Designing a nanobody against an archaeal ArsR family regulator

The surface covered by the binder is mostly helical, mixing leucines and aromatic rings with polar side chains and a few loop residues. It belongs to an ArsR family transcriptional regulator from a Thermoprotei archaeon, and the sequence may represent just one domain. All structures and binding outcomes here are computed predictions, with no experimental measurements behind them.

Target: MSEEYSRLVGNIALREIINSLKSGEKTVNAIVEDLKKVSPSGITPLAVELYLWLLQQKGYVQAKGSGPNATYTITDKWKELESKAAK

Starting nanobody: QVQLQESGGGLVQPGGSLRLSCTASESIFRGFIMGWYRQISGKERELVARISPTGGLTDYSDSVKGRFTITRDNTKNTVYLQMNSLKRGDTAVYYCNAATFLDFDLSYIWGQGTQVTVSS

Folding the sequences together gives this model.
């Protein structure tokens, strides 16, 4: 079992960002709106942006474009990590 | 404890240039994502520019692309924002931000801000 997967999904913000992106390509603002549905009081656009940067550095998310209109998608690297952890 | 000190703000005419500096108080700076944000009066604080710990990746808001450049000097624990072709709409308080992750836990620090005023 991947320790990295477990620690990542144990962080509520990271888990919910990944869950938001499972339905398709999204901007930061769209992700923030999805997260408000599950945790309306604790999520700022700044925190979402920084968590996305972390996920990009680890290769689990990739961006198209830049600035406020940039969009984000889950990578095959994440899908492999999640698939291995399901066993 | 890490502290951030901004400098370089001031009054400038439209079309002019300014360079902002932000120096961290400790050498652990090289592991931080550094950014410049601004607060235009009556609006929420917004991203201006952001730079990865190694300097290899940068991100800019659309309103400043081609006019502003973020750079960092990890030997001086300093991040810079070169602002060219300044417009009245760039008038704001500019804040330095340093962010890092301990494992998956996000931590970040704000500077006190420096005023940039673009006026004739």
């Amino acid at each position: 079992m991947s320790e990295e997967y477990s620690r990542l999904v144990g962080n509520i913000a990271l888990r919910e960002i990944i869950n938001s992106l499972k339905s398709g390509e999204k901007t930061v603002n769209a992700i923030v709106e999805d997260l408000k549905k599950v945790s309306p009081s604790g999520i700022t656009p700044l925190a979402v942006e920084l968590y996305l940067w972390l996920l990009q550095q680890k290769g689990y998310v990739q961006a198209k474009g830049s600035g406020p209109n940039a969009t984000y998608t889950i990578t095959d690297k994440w899908k492999e990590l999640e698939s291995k952890a399901a066993k | 404890q890490v502290q951030l000190q901004e400098s370089g703000g001031g009054l400038v005419q439209p079309g002019g240039s300014l360079r902002l500096s932000c120096t961290a108080s400790e050498s652990i700076f090289r592991g931080f994502i550094m950014g410049w944000y601004r607060q235009i009066s009556g609006k929420e604080r917004e991203l201006v520019a952001r730079i990865s710990p190694t300097g290899g990746l940068t991100d800019y808001s659309d309103s400043v692309k081609g006019r502003f450049t973020i750079t960092r000097d990890n030997t001086k624990n300093t991040v810079y924002l070169q602002m060219n072709s300044l417009k009245r709409g760039d008038t704001a308080v500019y804040y330095c931000n340093a962010a890092t992750f301990l494992d998956f836990d996000l931590s970040y620090i704000w500077g006190q801000g420096t005023q940039v005023t673009v006026s004739s």

Numbering runs sequentially along each chain, without antibody-specific conventions. Mutations are always in the binder, whose variable loops are CDR1, CDR2 and CDR3. Each candidate is made from, and compared with, the best design so far, called the template.

Candidate 1. What follows from Ser52 to Lys in CDR2 and Asp103 to Thr in CDR3? The starting nanobody has no reliable placement, so neither old residue has known partners. Prediction: Binding is reduced in the model. The pair shifts the charge toward positive, but the candidate is also unplaced, leaving the cause open.

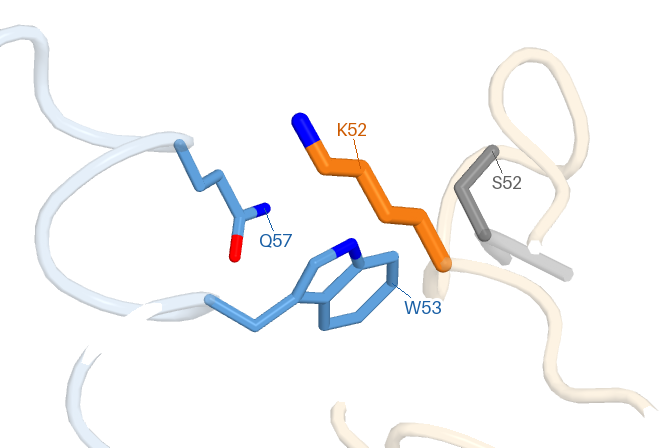
Ser52 to Lys is shown with target Trp53 and Gln57, with the old side chain gray, the new one orange and target residues blue. Only one of the repeated predictions is pictured each time, with dashes for its possible hydrogen bonds; the text counts only contacts that most of the models share.

Candidate 2. How does the starting design respond to Ile33 to Asp in CDR1 and Leu57 to Arg in CDR2? Both replace hydrophobic residues of unknown contacts with charged ones. Prediction: The pair is expected to reduce affinity. The pose stays uncertain, and neither mutation can be singled out.

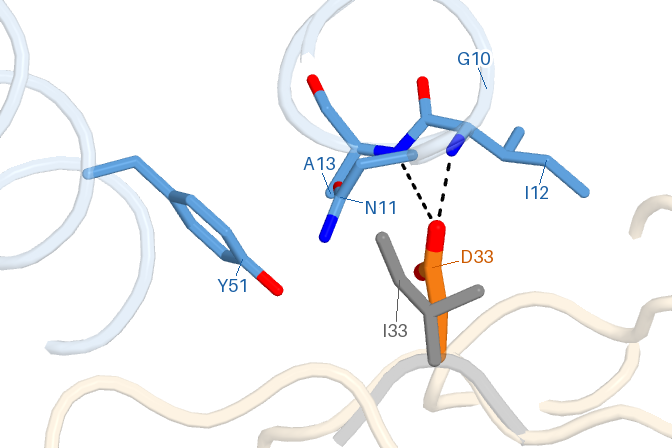
Ile33 to Asp appears with target Asn11, Ile12 and Tyr51, the old binder overlaid on the new pose.

Candidate 3. What about Leu57 to Met in CDR2 with Phe101 to Ile in CDR3? Both sites, still without assignable partners, stay hydrophobic but change shape. Prediction: Predicted binding is reduced. No dependable pose shows whether losing the ring or altering the leucine matters more.

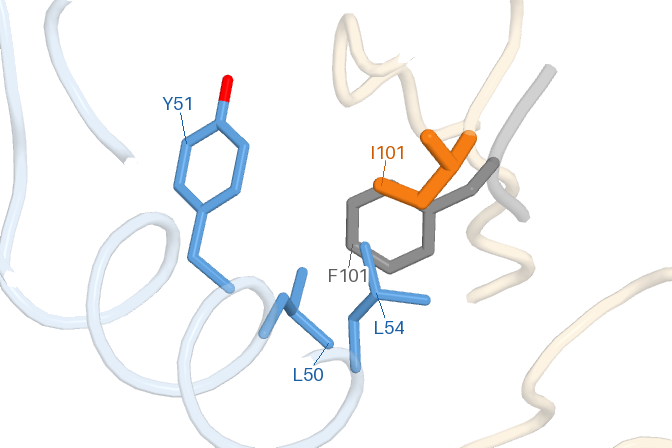
Phe101 to Ile is drawn with target Leu50, Tyr51 and Leu54.

Candidate 4. What happens with Ile51 to Leu in CDR2 and Leu106 to Phe in CDR3? One moves a branch and the other adds a ring, at sites whose contacts are unknown. Prediction: These mutations are predicted to impair binding. The geometry remains too doubtful to explain why.

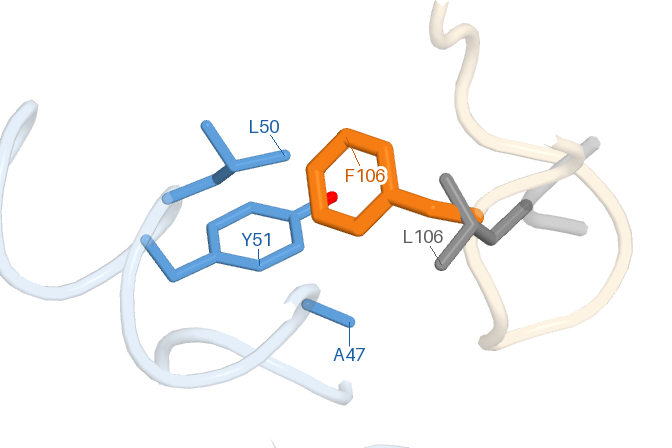
Leu106 to Phe appears with target Ala47, Leu50 and Tyr51, the old binder overlaid on the new pose.

Candidate 5. How do Arg50 to Lys and Asp59 to Gly in CDR2 fare alongside Phe101 to Arg in CDR3? None of the old residues can yet be located on the target. Prediction: Expected affinity falls. An acid and an aromatic ring are gone, but no trustworthy interface links either loss to the result.

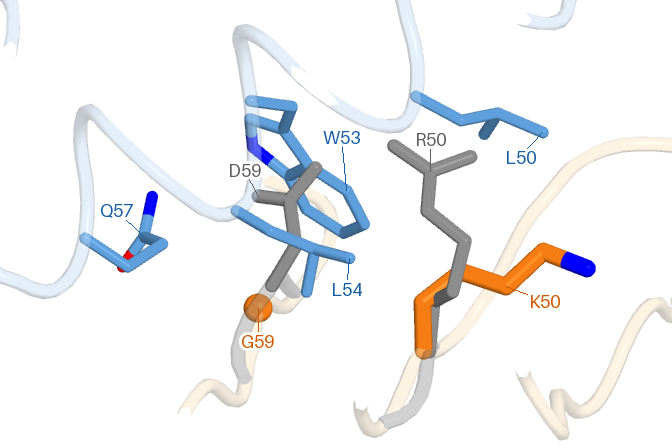
Arg50 to Lys and Asp59 to Gly appear with target Leu50, Trp53, Leu54 and Gln57, the old binder overlaid on the new pose.

Candidate 6. What comes of Ala99 to Trp and Phe104 to Met? These CDR3 mutations add a ring at one site and remove one at another, neither with established partners. Prediction: Modelled binding is reduced. Again the binder finds no convincing position, so contacts offer no explanation.

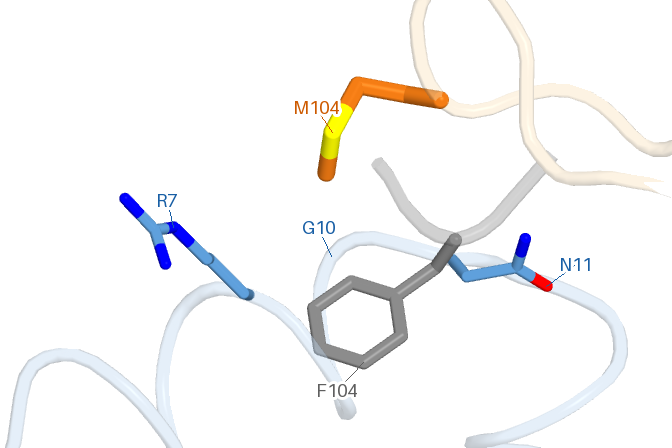
Phe104 to Met appears with target Arg7, Gly10 and Asn11, the old binder overlaid on the new pose.

Candidate 7. What is the effect of Arg50 to Met in CDR2 and Tyr108 to Gly in CDR3? They remove a charge and a ring whose contacts are undetermined. Prediction: The combination is predicted to impair binding, for reasons the uncertain pose cannot reveal. The starting design remains the template.

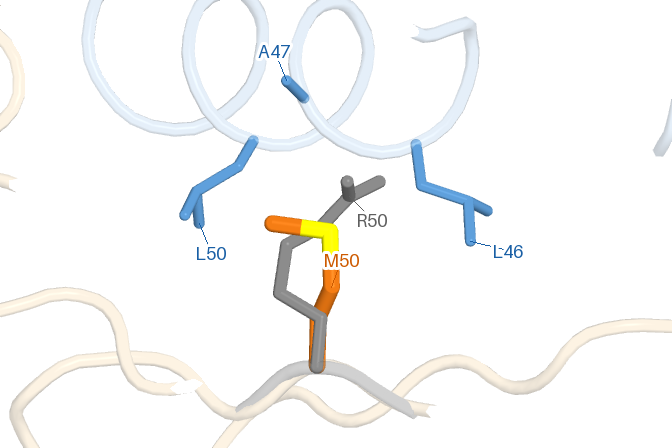
Arg50 to Met appears with target Leu46, Ala47 and Leu50, the old binder overlaid on the new pose.

Candidate 8. How does it respond to Leu57 to Thr in CDR2 and Asn97 to Met at the base of CDR3? Neither old residue has identifiable partners. Prediction: Predicted binding is improved, and this candidate becomes the template. A credible pose emerges, with Thr57 resting against target Trp53 and Met97 grazing target Leu50. Methionine plausibly suits a leucine neighbour better than polar asparagine does, though the two mutations cannot be separated.

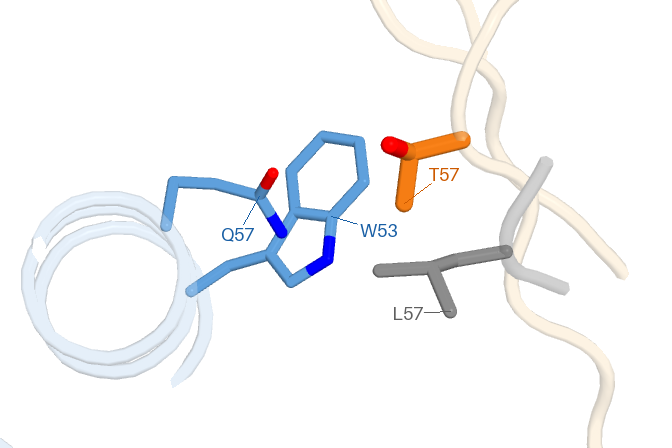
Leu57 to Thr is shown with target Trp53 and Gln57.

Candidate 9. What follows from Ile33 to Asp in CDR1 and Pro53 to Lys in CDR2? Ile33 lies against target Trp53, while the binder's Pro53 makes no lasting contact. Prediction: The pair is expected to enhance affinity greatly, and both mutations are carried forward. Asp33 hydrogen-bonds to target Trp53 and Gln57, whose side-chain NH groups suit a carboxylate. Binder Asp59 now also meets Trp53, and binder Tyr108 reaches target Leu50. Lys53 has no regular partner, but could influence loop shape. Asp33 also appeared in candidate 2, so its value probably depends on the surrounding sequence.

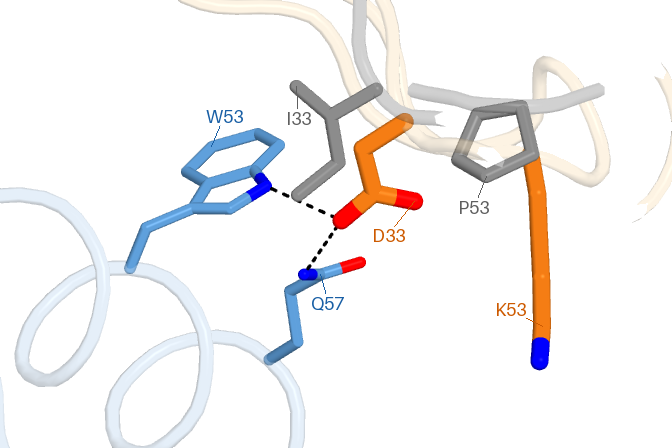
Ile33 to Asp and Pro53 to Lys are shown with target Trp53 and Gln57.

Candidate 10. What do Asp105 to Leu and Leu106 to Met do in CDR3? Asp105 hydrogen-bonds to target Asn11, and Leu106 nestles against target Ala47, Leu50 and Tyr51. Prediction: Computed binding is reduced. Met106 keeps the same neighbours, but Leu105 only brushes Asn11, and binder Met97 loses target Leu50. New hydrogen bonds, from binder Tyr37 to target Glu49 and from the binder's Tyr60 backbone to target Ser66, do not compensate. Losing the polar partner for Asn11 is a likely cost.

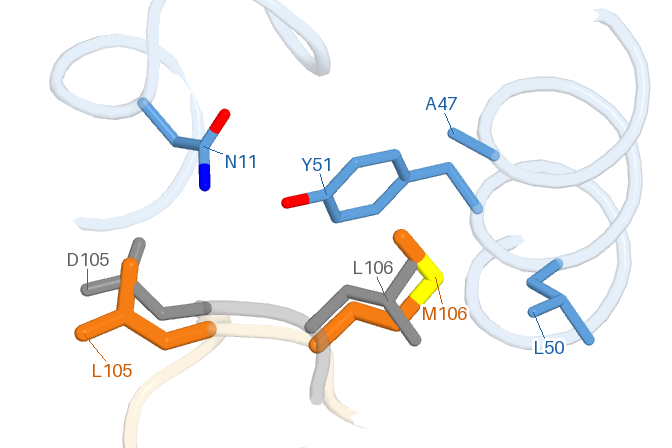
Asp105 to Leu and Leu106 to Met are shown with target Asn11, Ala47, Leu50 and Tyr51.

Candidate 11. How do Arg50 to Trp and Ser52 to Tyr in CDR2 fare with Phe101 to Trp in CDR3? Arg50 leans on target Trp53, Ser52 lightly touches Trp53 and Gln57, and Phe101 sits against target Leu50, Tyr51 and Leu54. Prediction: Predicted binding is sharply reduced, and the pose becomes unreliable. So much added aromatic bulk may crowd the helix, although no single mutation is isolated.

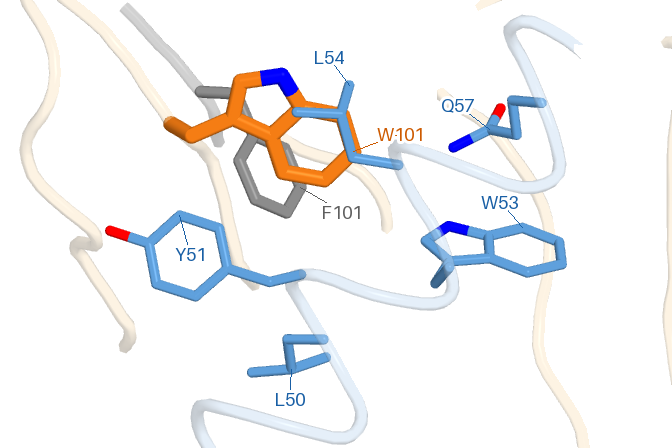
Phe101 to Trp appears with target Leu50, Tyr51, Trp53 and Leu54, the candidate overlaid on the template's pose.

Candidate 12. What happens in CDR2 with Thr54 to Asp, Gly56 to Lys and Thr57 to Tyr? Of the old residues, only Thr57 consistently touches the target, at Trp53. Prediction: The set is predicted to improve binding and forms the new template. Tyr57 lies against target Trp53 and Gln57 and hydrogen-bonds to the Gln57 backbone, while Asp54 and Lys56 have no persistent partners. A ring tipped with a hydroxyl seems well suited to this partly polar spot, though the new charges may contribute indirectly.

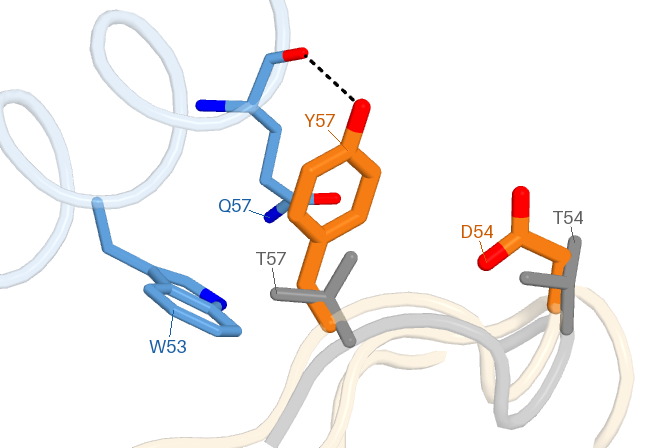
Thr57 to Tyr and Thr54 to Asp are shown with target Trp53 and Gln57.

Candidate 13. What about Asp33 to Trp in CDR1 and Arg50 to Val in CDR2? Both old residues press against target Trp53, and Asp33 hydrogen-bonds to it and to Gln57. Prediction: Expected affinity drops steeply, and no dependable placement remains. Tryptophan cannot accept hydrogen bonds as aspartate does, and valine lacks arginine's reach, so either could undo the fit around Trp53.

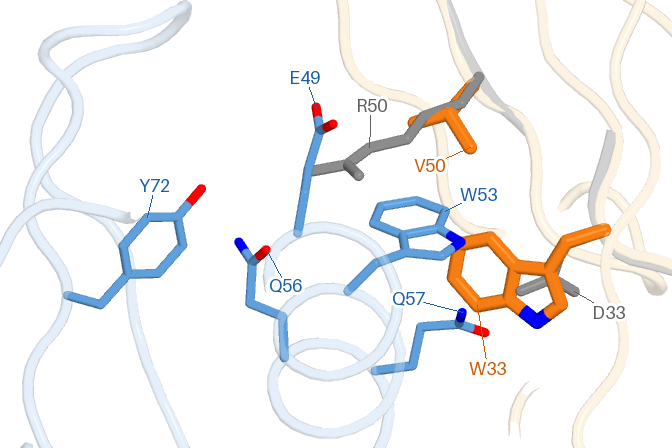
Asp33 to Trp and Arg50 to Val appear with target Glu49, Trp53 and Gln57, the candidate overlaid on the template's pose.

Candidate 14. How does CDR3 respond to Ala99 to Gln, Phe101 to Ile and Asp105 to Glu? Ala99 skims target Leu50, Phe101 covers Leu50, Tyr51 and Leu54, and Asp105 hydrogen-bonds to target Asn11. Prediction: Modelled binding is greatly reduced. Gln99 settles against Leu50 and hydrogen-bonds to its backbone, but Ile101 retains only Tyr51 and Leu54, and Glu105 disengages. Binder Met97 loses Leu50, Phe104 loses Leu54, and the Leu106 backbone loses its hydrogen bond to Tyr51. Such widespread losses suggest that the loop has shifted.

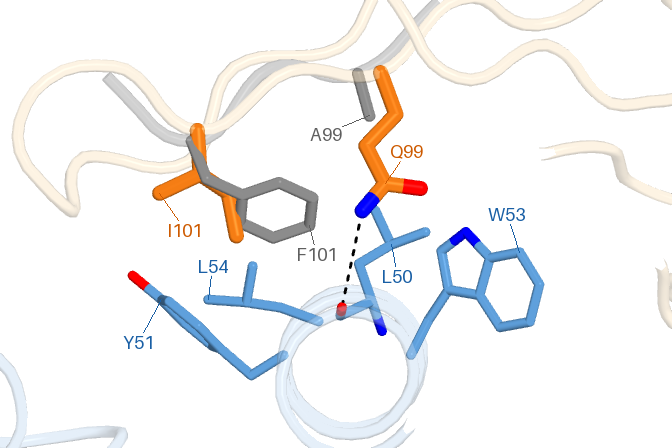
Phe101 to Ile and Ala99 to Gln are shown with target Leu50, Tyr51, Trp53 and Leu54.

Candidate 15. What comes of Met34 to Ile in CDR1 and Met97 to Asn in CDR3? Met34 has no regular target partner, whereas Met97 rests on target Leu50. Prediction: The pair is predicted to impair binding severely. The pose is doubtful, as in every earlier design carrying Asn97. This supports a nonpolar residue beside Leu50, though Ile34 might also disturb the nanobody's core.

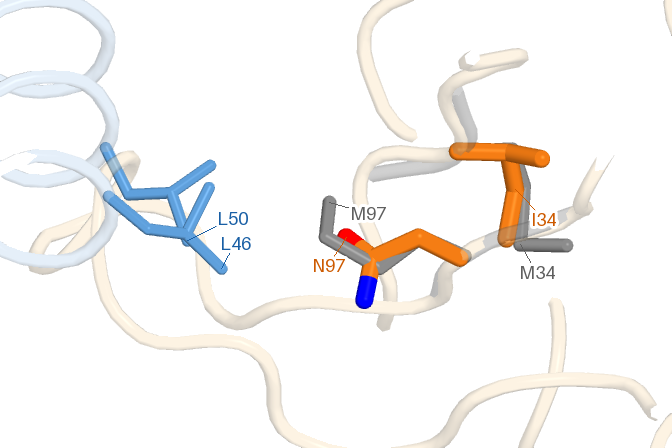
Met97 to Asn and Met34 to Ile appear with target Leu46 and Leu50, the candidate overlaid on the template's pose.

Candidate 16. What follows from Arg50 to His in CDR2, with Phe101 to Met and Phe104 to Gly in CDR3? Arg50 contacts target Trp53, and Phe101 covers target Leu50, Tyr51 and Leu54. Phe104 sits among target Arg7, Leu8, Leu14, Leu54 and Lys58, its backbone hydrogen-bonded to Asn11. Prediction: Predicted binding is far weaker, and the binder cannot be placed with assurance. Removing both rings probably strips away much hydrophobic contact, and glycine may loosen the loop, but His50 could share the blame.

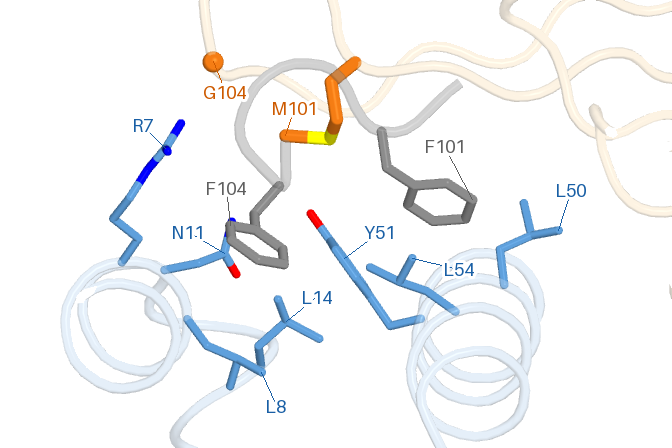
Phe104 to Gly and Phe101 to Met appear with target Arg7, Leu8, Leu14, Tyr51 and Leu54, the candidate overlaid on the template's pose.

Candidate 17. What is the effect of Met97 to Ile and Tyr108 to Ile in CDR3? Both old residues lie against target Leu50, and Tyr108 also reaches Leu46. Prediction: These mutations are expected to reduce affinity. Ile97 only grazes Leu50, and Ile108 keeps Leu50 but loses Leu46, although binder Tyr37 gains a hydrogen bond to target Glu49. Isoleucine is hydrophobic, but apparently too short to cover the same surface.

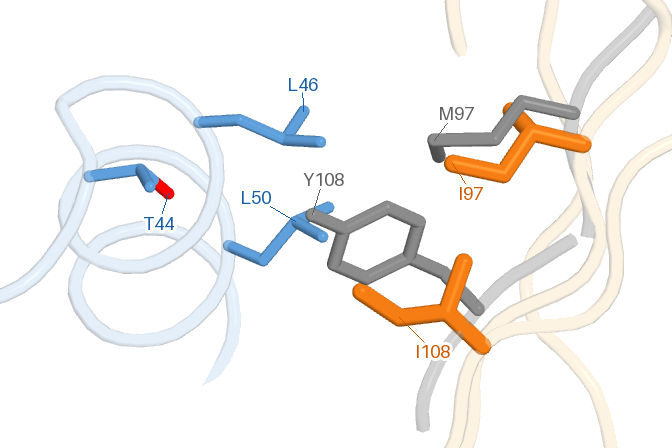
Tyr108 to Ile and Met97 to Ile are shown with target Thr44, Leu46 and Leu50.

The best design overall is candidate 12, carrying Ile33 to Asp, Pro53 to Lys, Thr54 to Asp, Gly56 to Lys, Leu57 to Tyr and Asn97 to Met. Its predicted binding is greatly improved over the start, with moderate confidence in the modelled interface.

Final nanobody: QVQLQESGGGLVQPGGSLRLSCTASESIFRGFDMGWYRQISGKERELVARISKDGKYTDYSDSVKGRFTITRDNTKNTVYLQMNSLKRGDTAVYYCMAATFLDFDLSYIWGQGTQVTVSS

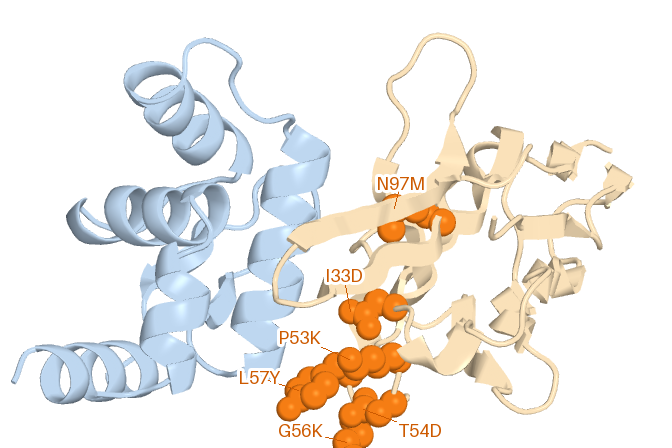
The whole final complex shows the target in pale blue, the binder in pale orange and side chains that differ from the start as orange spheres.

What does this target want from a binder? The predictions favor broad nonpolar coverage of its helical face. Binder Met97, Phe101, Leu106 and Tyr108 surround target Leu50, while framework Tyr37 and Trp110 cover Leu46. Binder Phe104 supplies a ring among target Leu8, Leu14 and Leu54.

Around target Trp53 and Gln57, the predictions favor a small hydrogen-bond acceptor at binder position 33, a long arginine at 50 and tyrosine at 57, with Asp59 alongside. Elsewhere, binder Asp105 offers target Asn11 a short polar partner, Asp103 forms a salt bridge with target Arg7, and framework Asp62 hydrogen-bonds to target Ser66.

The predictions disfavor removing the CDR3 rings, shortening position 97 or making it polar, replacing Asp105 even with glutamate, and adding aromatic bulk at 33, 50, 52 or 101. Because every candidate combines mutations, each preference for an individual residue remains an inference.